Redesigning a nanobody against a nuclear transport factor 2 family protein

The target is a nuclear transport factor 2 family protein from Sphingomonadaceae.

Target sequence: MSAEDNKALLRAYFQDVSDGRTADAWDKLAEDALWTVPGHSPLAGTYTKDELAALTERTILARLKDGMTITVKGMVAEGDKVAVEFESRGEREDGKVYAMPYHFLFTVKDGKLWRCVEYLDTHHYVDVILN

Starting nanobody, numbered sequentially along the chain like the target: QVQLVESGGGLVQPGGSLRLSCAASGFTFSNYKMGWYRQAPGKQRELVARFSSDGYTYYADSVKGRFTISGDNAKNTVYLQMNSLKPEDTAVYYCNARKRRLFGPDDTEDYWGQGTQVTVSS

A model of the two together, with the target as the first chain:
Amino acid sequence: MSAEDNKALLRAYFQDVSDGRTADAWDKLAEDALWTVPGHSPLAGTYTKDELAALTERTILARLKDGMTITVKGMVAEGDKVAVEFESRGEREDGKVYAMPYHFLFTVKDGKLWRCVEYLDTHHYVDVILN
Amino acid sequence: QVQLVESGGGLVQPGGSLRLSCAASGFTFSNYKMGWYRQAPGKQRELVARFSSDGYTYYADSVKGRFTISGDNAKNTVYLQMNSLKPEDTAVYYCNARKRRLFGPDDTEDYWGQGTQVTVSS
């Protein structure tokens, strides 16, 4: 697929996410997708599709009262890679705000999201989601 | 049809205990966060405690250490154990179910019980 085709896939993915079409977003991930959070925070690791869903359940879904909204800031594509900058915002039951700047590096294979490397403000994650 | 049925309210002396129950039916329990709200006379309804089937709990500062929320997934029931009750805990207590979601617009409404009165008085 061309770089423009790969960006179109990521635009569709983020539109599904933003509109709450979770099943459609899920189906864009390859069955053997791996999701990596680098670094040394408690979130760090490499997750299968099922492990990512379970992690999200016990962290973001559990702590934020009504989930998150997303604002995509931009995308850059080269070859099979797409880098996406976006922000998300949510709120805890006690009113504490989760306002996260994200950078995801996707690898596209056979028209699916095959790999993602997720970068975020891990201090903010620990402060709002874990504490 | 979704139903939330509360029980266990009543009159109790200061320092006493009550256990509220909320039996839920008509939805998949694990897809919802269950909670207890209360509304005292002349005040707005406030969140007291929240429970989800994945074990997360939240407590308002005013009840921490005195109240415990718990759930029984097999019975689709959530409980609020209220210890060391104070006159300021006097309120109508409501069971609440909120759909768990990660993203997107809210396309479901919360479900509410009819409420059960808790009165803490000498």

All structures and effects on binding here are computed predictions, not measured results.

The first trial swaps the binder's Tyr58 to His, Arg100 to Tyr, Leu102 to Phe and Phe103 to Lys. Once these are introduced, the predicted interaction weakens, so the starting design remains the baseline. In that design, Tyr58 in CDR2 lies against target Glu93 and Asp94. In CDR3, Arg100 forms a salt bridge with target Glu57, while Leu102 and Phe103 cover a largely hydrophobic patch that includes target Val17, Ile60, Leu61, Met68 and Ile70. Lysine seems a poor match there, but the variant cannot be placed reliably and no single swap can be blamed.

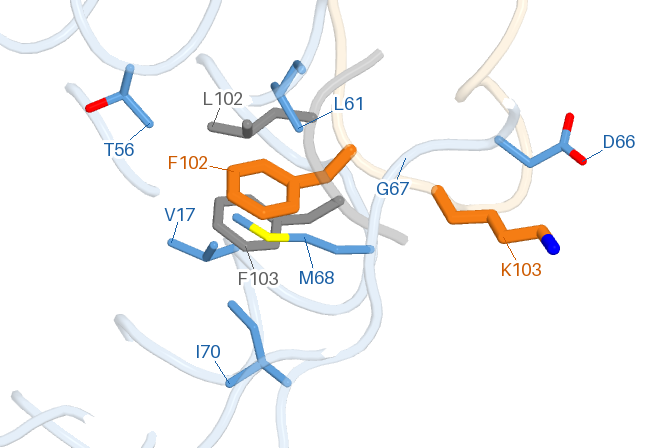
Leu102 to Phe and Phe103 to Lys near target Val17, Leu61 and Met68, with old side chains gray, new ones orange and target residues blue. These views use one predicted model apiece and draw its polar contacts as dashes; some don't hold up in repeat predictions, and the text doesn't count them.

Next come Gly55 to Asp, Arg98 to Lys and Asp106 to Glu. With these in place, predicted binding rises, and this becomes the baseline. Arg98 bridged to target Asp66 and Glu93, and lysine keeps only the Asp66 bridge. Asp55 grazes target Arg58, position 106 has no lasting contact either way, and the binder's Ser52 gains a hydrogen bond to the backbone of target Ala62. That bond may help, though the credit belongs to the set.

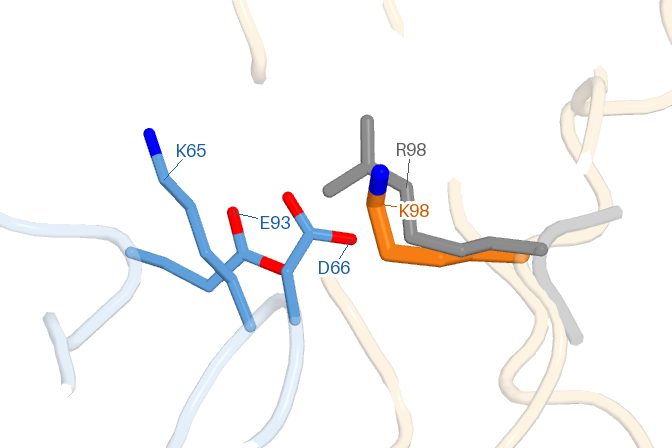
Arg98 to Lys beside target Lys65, Asp66 and Glu93.

The third trial combines Ser53 to Thr, Tyr58 to His, Arg100 to Ser and Leu102 to Lys. Owing to these swaps, the modelled complex weakens sharply. No dependable pose emerges. Serine cannot replace Arg100's salt bridge to target Glu57, and lysine brings a charge where Leu102 nestled against target Thr56, Ile60 and Leu61. Either could be costly.

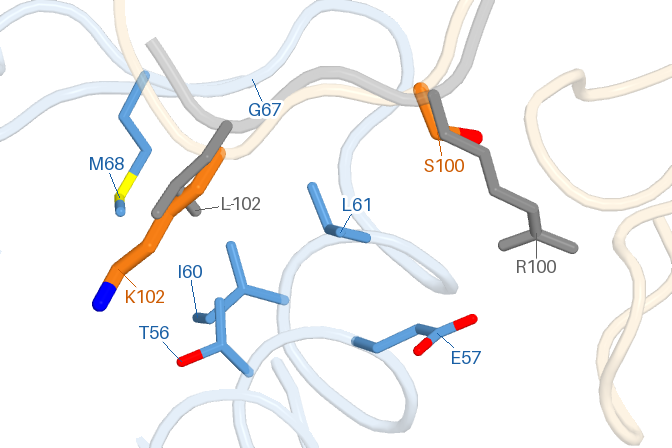
Leu102 to Lys and Arg100 to Ser near target Glu57, Ile60 and Leu61.

The fourth trial swaps Ser53 to Ala, Tyr58 to Phe, Arg101 to Gly and Gly104 to Tyr. Taken together, they appear to strongly disfavor predicted binding. Arg101 had hydrogen-bonded to the backbone of target Asp66, and Gly104 sat lightly against target residues 17 to 20 and Met68. Glycine at 101 removes a contacting side chain and might loosen the loop, but the variant's placement is too uncertain to tell.

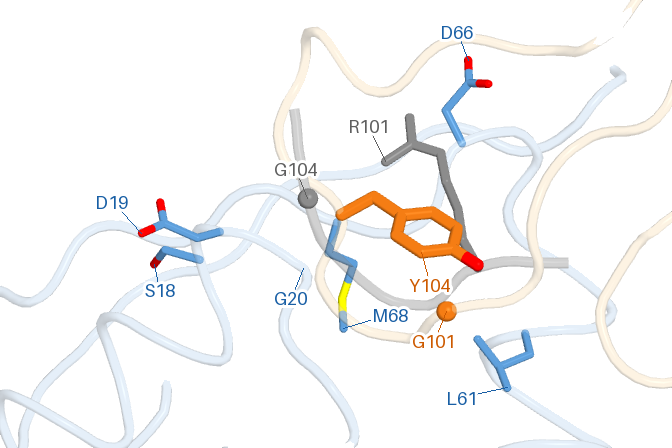
Gly104 to Tyr and Arg101 to Gly near target Asp19, Asp66 and Met68.

Now Asn31 goes to Ser, Arg100 to Lys, Arg101 to Lys and Pro105 to Ser. As a result, predicted affinity is gained, and all four swaps enter the baseline. Pro105 simply rested on target Asp19, whereas serine hydrogen-bonds to the backbone of target Val17, Ser18 and Gly20. Unlike proline, serine can donate hydrogen bonds, so it plausibly suits this helix end. Lys100 trades the salt bridge with target Glu57 for contact with Leu61, Lys101 stays against target Asp66, and Ser31 brushes target Glu57. The binder's Tyr56 also gains a hydrogen bond to the backbone of target Ile129. The swaps' individual shares are unknown.

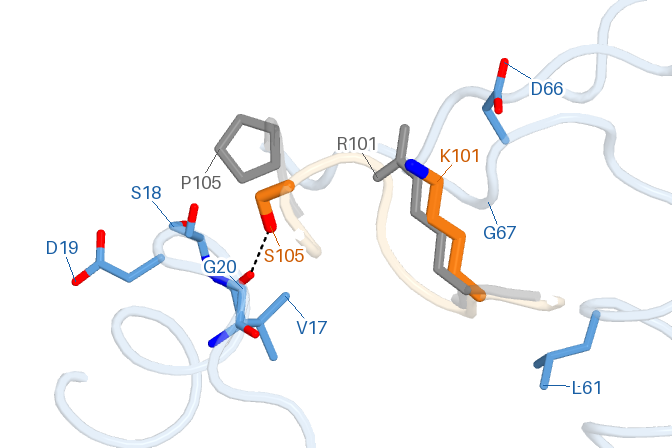
Pro105 to Ser and Arg101 to Lys near target Val17, Ser18, Gly20 and Asp66.

The sixth trial swaps Tyr56 to Ile, Tyr58 to Arg, Lys101 to Tyr and Glu106 to Asp. Once they are introduced, the predicted interaction weakens greatly. The variant has no trustworthy pose. It gives up both CDR2 rings, which covered target Ala62, Arg63, Glu93 and Asp94. It also shortens Glu106, which in the current baseline hydrogen-bonds to target Thr22.

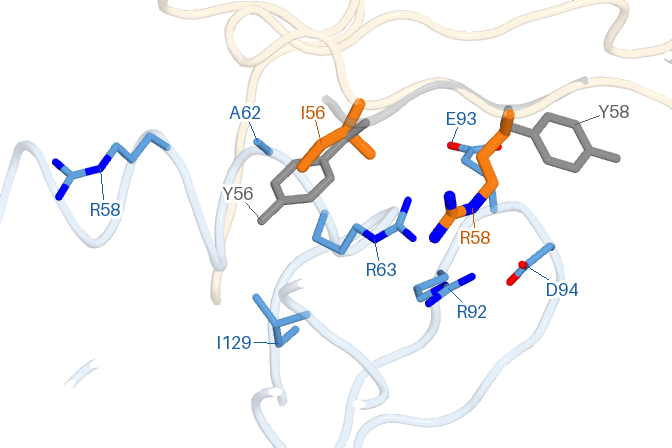
Tyr56 to Ile and Tyr58 to Arg, laid onto the baseline's pose near target Ala62, Arg63, Glu93 and Asp94.

Next are Ser30 to Thr, Ser52 to Lys and Phe103 to Leu. With these in place, predicted binding falls steeply. The new contacts cannot be resolved. Lysine may be too long for the spot where Ser52 met target Ala62, and leucine may cover target Val17 and Ile70 less well than the ring of Phe103 did.

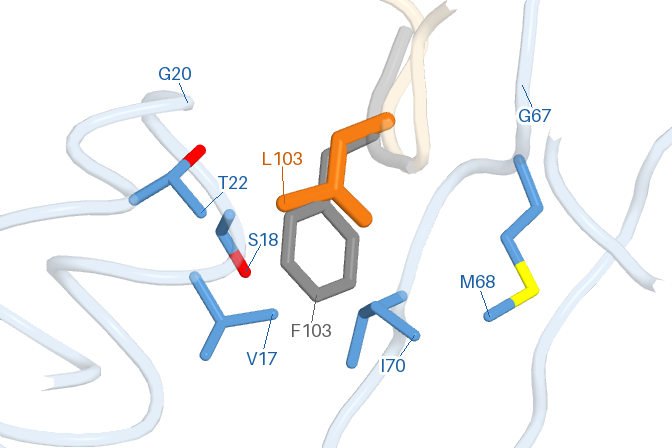
Phe103 to Leu near target Val17, Met68 and Ile70.

The eighth trial is Lys100 to Trp. Owing to this swap, the modelled complex weakens markedly. Lysine touched target Leu61, and tryptophan spreads over Glu57 and Ala62 as well. However, the binder's Lys33 loses its hydrogen bond to the backbone of target Lys65, and Tyr56 loses its bond to target Ile129. The bulky ring seems to win local contact by disturbing the wider fit, and it also removes a positive charge near an acidic residue.

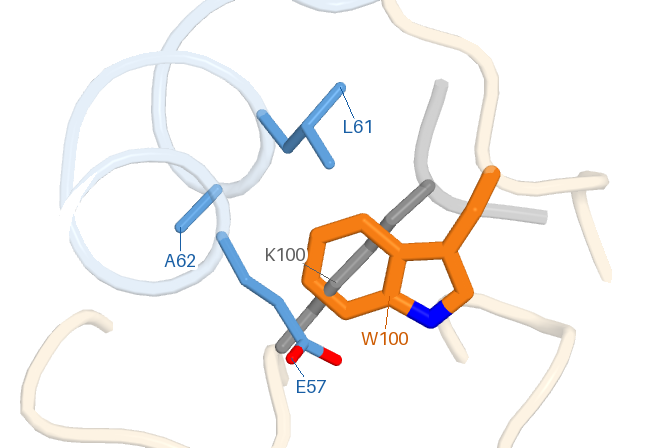
Lys100 to Trp beside target Glu57, Leu61 and Ala62.

The ninth trial is Lys98 to Ala. Taken on its own, it appears to disfavor predicted binding. Lysine lay against target Lys65 and formed a salt bridge with Asp66, and alanine holds neither contact. Nothing else shifts, which suggests that a long, positive side chain is useful here.

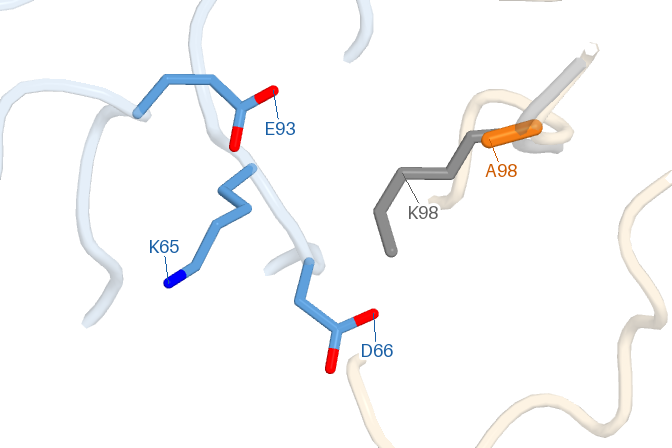
Lys98 to Ala near target Lys65, Asp66 and Glu93.

Then come Ser31 to Asp, Lys101 to Arg and Gly104 to Pro. As a result, predicted affinity is neither clearly gained nor lost, and the baseline stays. Arg101 adds a salt bridge with target Asp66 and a backbone hydrogen bond with Gly67. Proline rests against target Met68 and Thr69 but, lacking an amide hydrogen, gives up glycine's backbone bond to Met68. The binder's Ser105 also loses its bond to target Val17, so gains and losses may cancel.

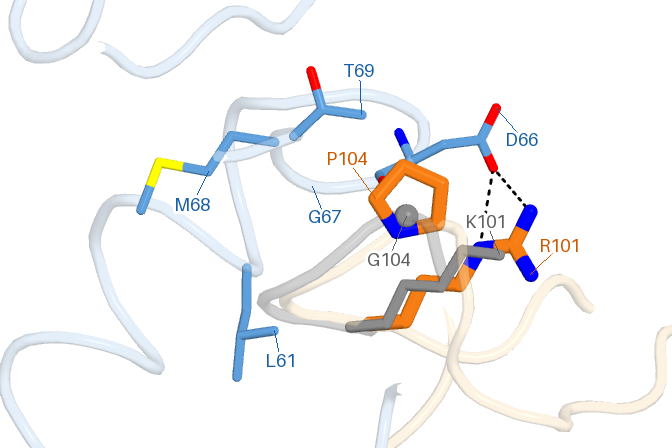
Gly104 to Pro and Lys101 to Arg near target Asp66, Gly67, Met68 and Thr69.

The eleventh trial swaps Lys33 to Leu, Ser52 to Ile, Phe103 to Thr and Gly104 to Asn. Once they are introduced, the predicted interaction weakens substantially. Thr103 still reaches target Val17 and Ile70, and Asn104 keeps the backbone bond to target Met68. But Leu33 and Ile52 cannot make their predecessors' hydrogen bonds to the target backbone at Ala62, Leu64 and Lys65, and the binder's Arg50 loses its salt bridge with target Glu93. The new hydrophobic contacts around target Ala62 seem to be poor compensation.

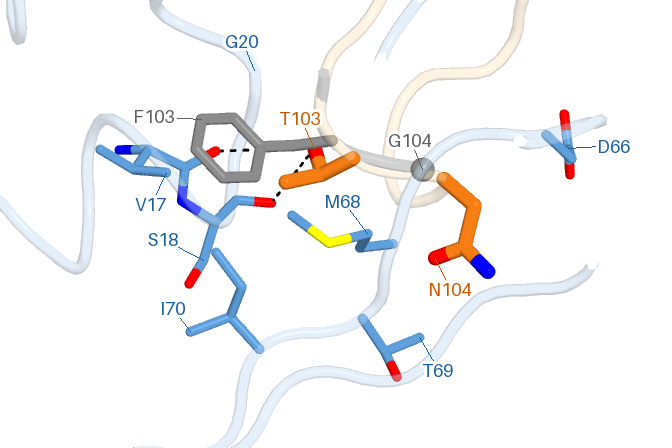
Phe103 to Thr and Gly104 to Asn near target Val17, Ser18, Met68 and Ile70.

The twelfth trial is Gly104 to Tyr alone. With it in place, predicted binding stays about level, and the baseline is unchanged. The backbone bond to target Met68 survives and the ring meets target Thr69, while neighboring binder residues gain some contacts and lose others. There seems to be room for bulk here, so this swap alone is unlikely to explain the fourth trial's result.

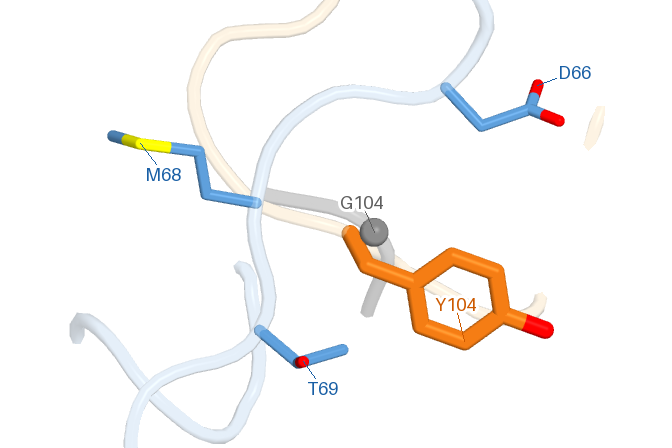
Gly104 to Tyr beside target Asp66, Met68 and Thr69.

Next, Ser31 goes to Trp, Arg50 to Tyr, Tyr56 to Arg and Tyr58 to Val. Owing to these swaps, the modelled complex weakens severely. It settles into no convincing arrangement. The variant removes Arg50's charge beside target Glu93, replaces both CDR2 tyrosines and adds a large ring near target Glu57, and these effects cannot be separated.

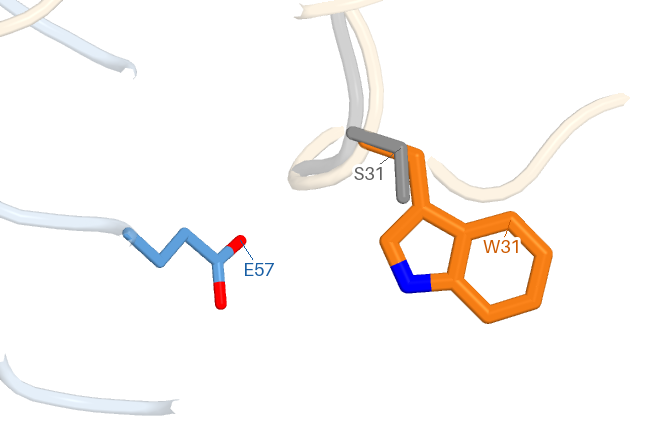
Ser31 to Trp, laid onto the baseline's pose near target Glu57.

The fourteenth trial is Gly104 to Ala. Taken on its own, it appears to favor predicted binding, and it joins the baseline. Both residues make the same backbone hydrogen bond with target Met68, so the contacts do not explain the gain. Perhaps a methyl group steadies the loop without rearranging its neighbors as tyrosine did.

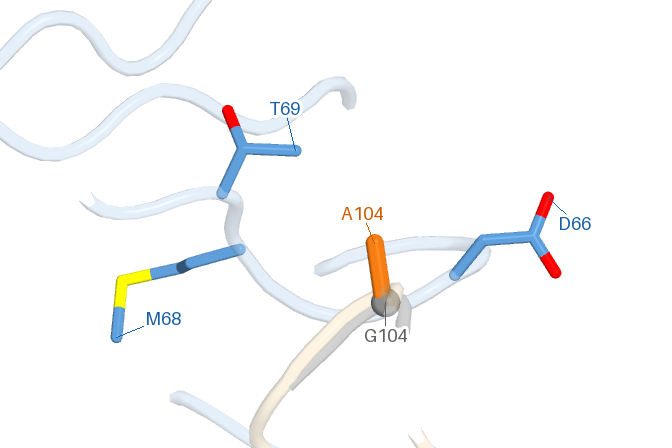
Gly104 to Ala beside target Asp66, Met68 and Thr69.

Then come Asp54 to Ser, Lys100 to Phe and Phe103 to Arg. As a result, much predicted affinity is lost. Ser54 makes only glancing contacts. Phe100 spreads over target Glu57, Leu61 and Ala62 as tryptophan did, and the binder's Tyr56 again loses its bond to target Ile129. Arg103 leaves target Val17 and Ile70 for Ser18 and Gly20, consistent with a charged side chain avoiding a hydrophobic site.

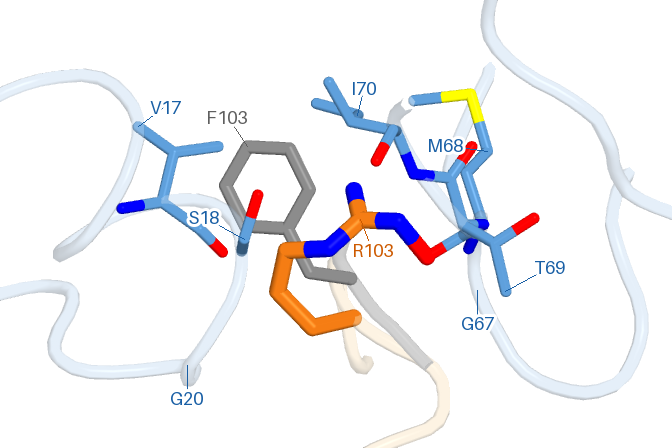
Phe103 to Arg near target Val17, Ser18, Gly20 and Ile70.

The sixteenth trial swaps Lys33 to Leu, Asp54 to Glu, Ala104 to Lys and Glu106 to Tyr. Once they are introduced, the predicted interaction weakens greatly. Position 54 stays out of contact, and Lys104 keeps the backbone bond to target Met68. Leu33 cannot hydrogen-bond to the backbone of target Leu64 and Lys65, and Tyr106 lets go of target Thr22. These lost polar anchors are plausible causes.

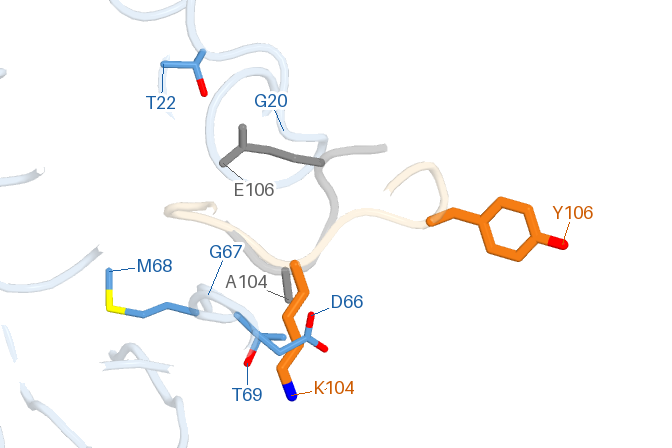
Ala104 to Lys and Glu106 to Tyr near target Thr22, Asp66 and Met68.

Next are Lys101 to Tyr, Phe103 to Leu, Ser105 to Val and Glu106 to Thr. With these in place, predicted binding falls sharply. The variant's position is unclear. Valine lacks the hydroxyl that Ser105 offered near target Val17 and Gly20, threonine may fall short of target Thr22, and the ring at 103 and the charge beside target Asp66 are both gone.

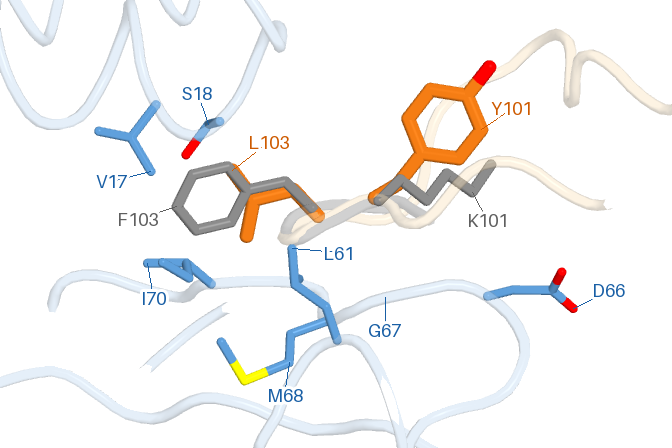
Phe103 to Leu and Lys101 to Tyr near target Val17, Asp66 and Ile70.

The eighteenth trial swaps Lys33 to Ala, Asp54 to Pro, Tyr56 to Gly and Ala104 to Pro. Owing to these swaps, the modelled complex weakens drastically. No reliable pose is found. Removing the side chains of Lys33 and Tyr56 probably strips much of the grip around target Ala62. Proline at 104 was tolerated in an earlier combination, making it a less likely sole cause.

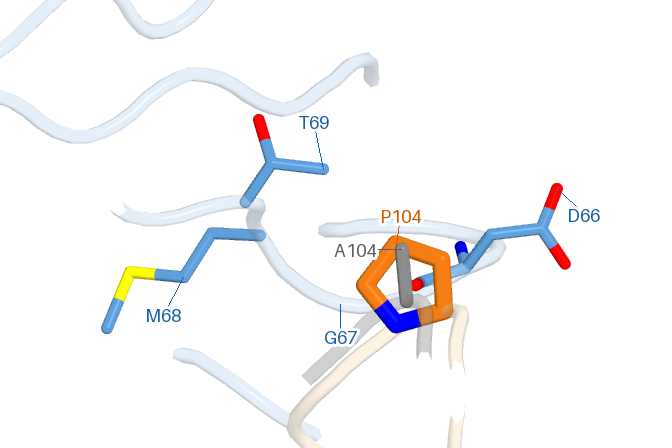
Ala104 to Pro near target Asp66, Gly67, Met68 and Thr69.

The best design overall comes from the fourteenth trial. It carries Ser31, Asp55, Lys98, Lys100, Lys101, Ala104, Ser105 and Glu106. It is predicted to bind far better than the starting nanobody, with moderate confidence in the modelled interface.

Final sequence: QVQLVESGGGLVQPGGSLRLSCAASGFTFSSYKMGWYRQAPGKQRELVARFSSDDYTYYADSVKGRFTISGDNAKNTVYLQMNSLKPEDTAVYYCNAKKKKLFASEDTEDYWGQGTQVTVSS

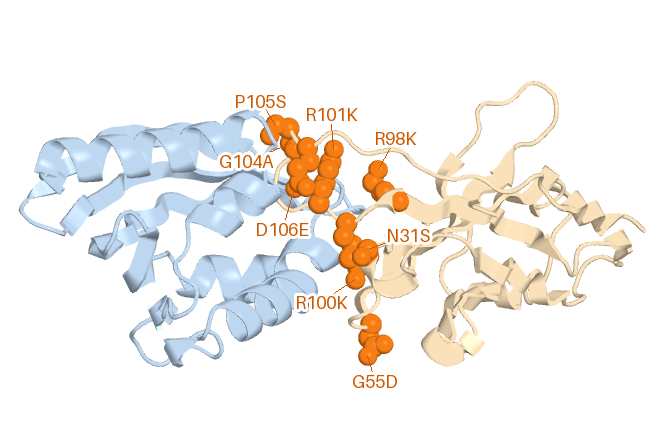
The final complex, with the target pale blue, the binder pale orange and the side chains that differ from the start shown as orange spheres.

For this target, the predictions favor a CDR3 with hydrophobic Leu102 and Phe103 against target Val17, Ile60, Leu61, Met68 and Ile70, and with backbone bonds from binder positions 102 and 104 to target Met68. Alanine does best at 104. Polar Ser105 and Glu106 follow, bonding to the backbone of target Val17 and Gly20 and to Thr22. Long, positive side chains suit binder positions 98 and 101 beside target Asp66, and 100 beside target Leu61.

Outside CDR3, the predictions favor keeping Lys33 for the backbone of target Leu64 and Lys65, Arg50 for target Glu93, a small Ser52 against target Ala62, and tyrosines at 56 and 58. The clearest things to avoid are a bulky ring at 100 and a truncated side chain at 98, both tested alone. Charges at 102 or 103 and losses of the polar anchors also fare poorly in the predictions, though that evidence comes only from combined swaps.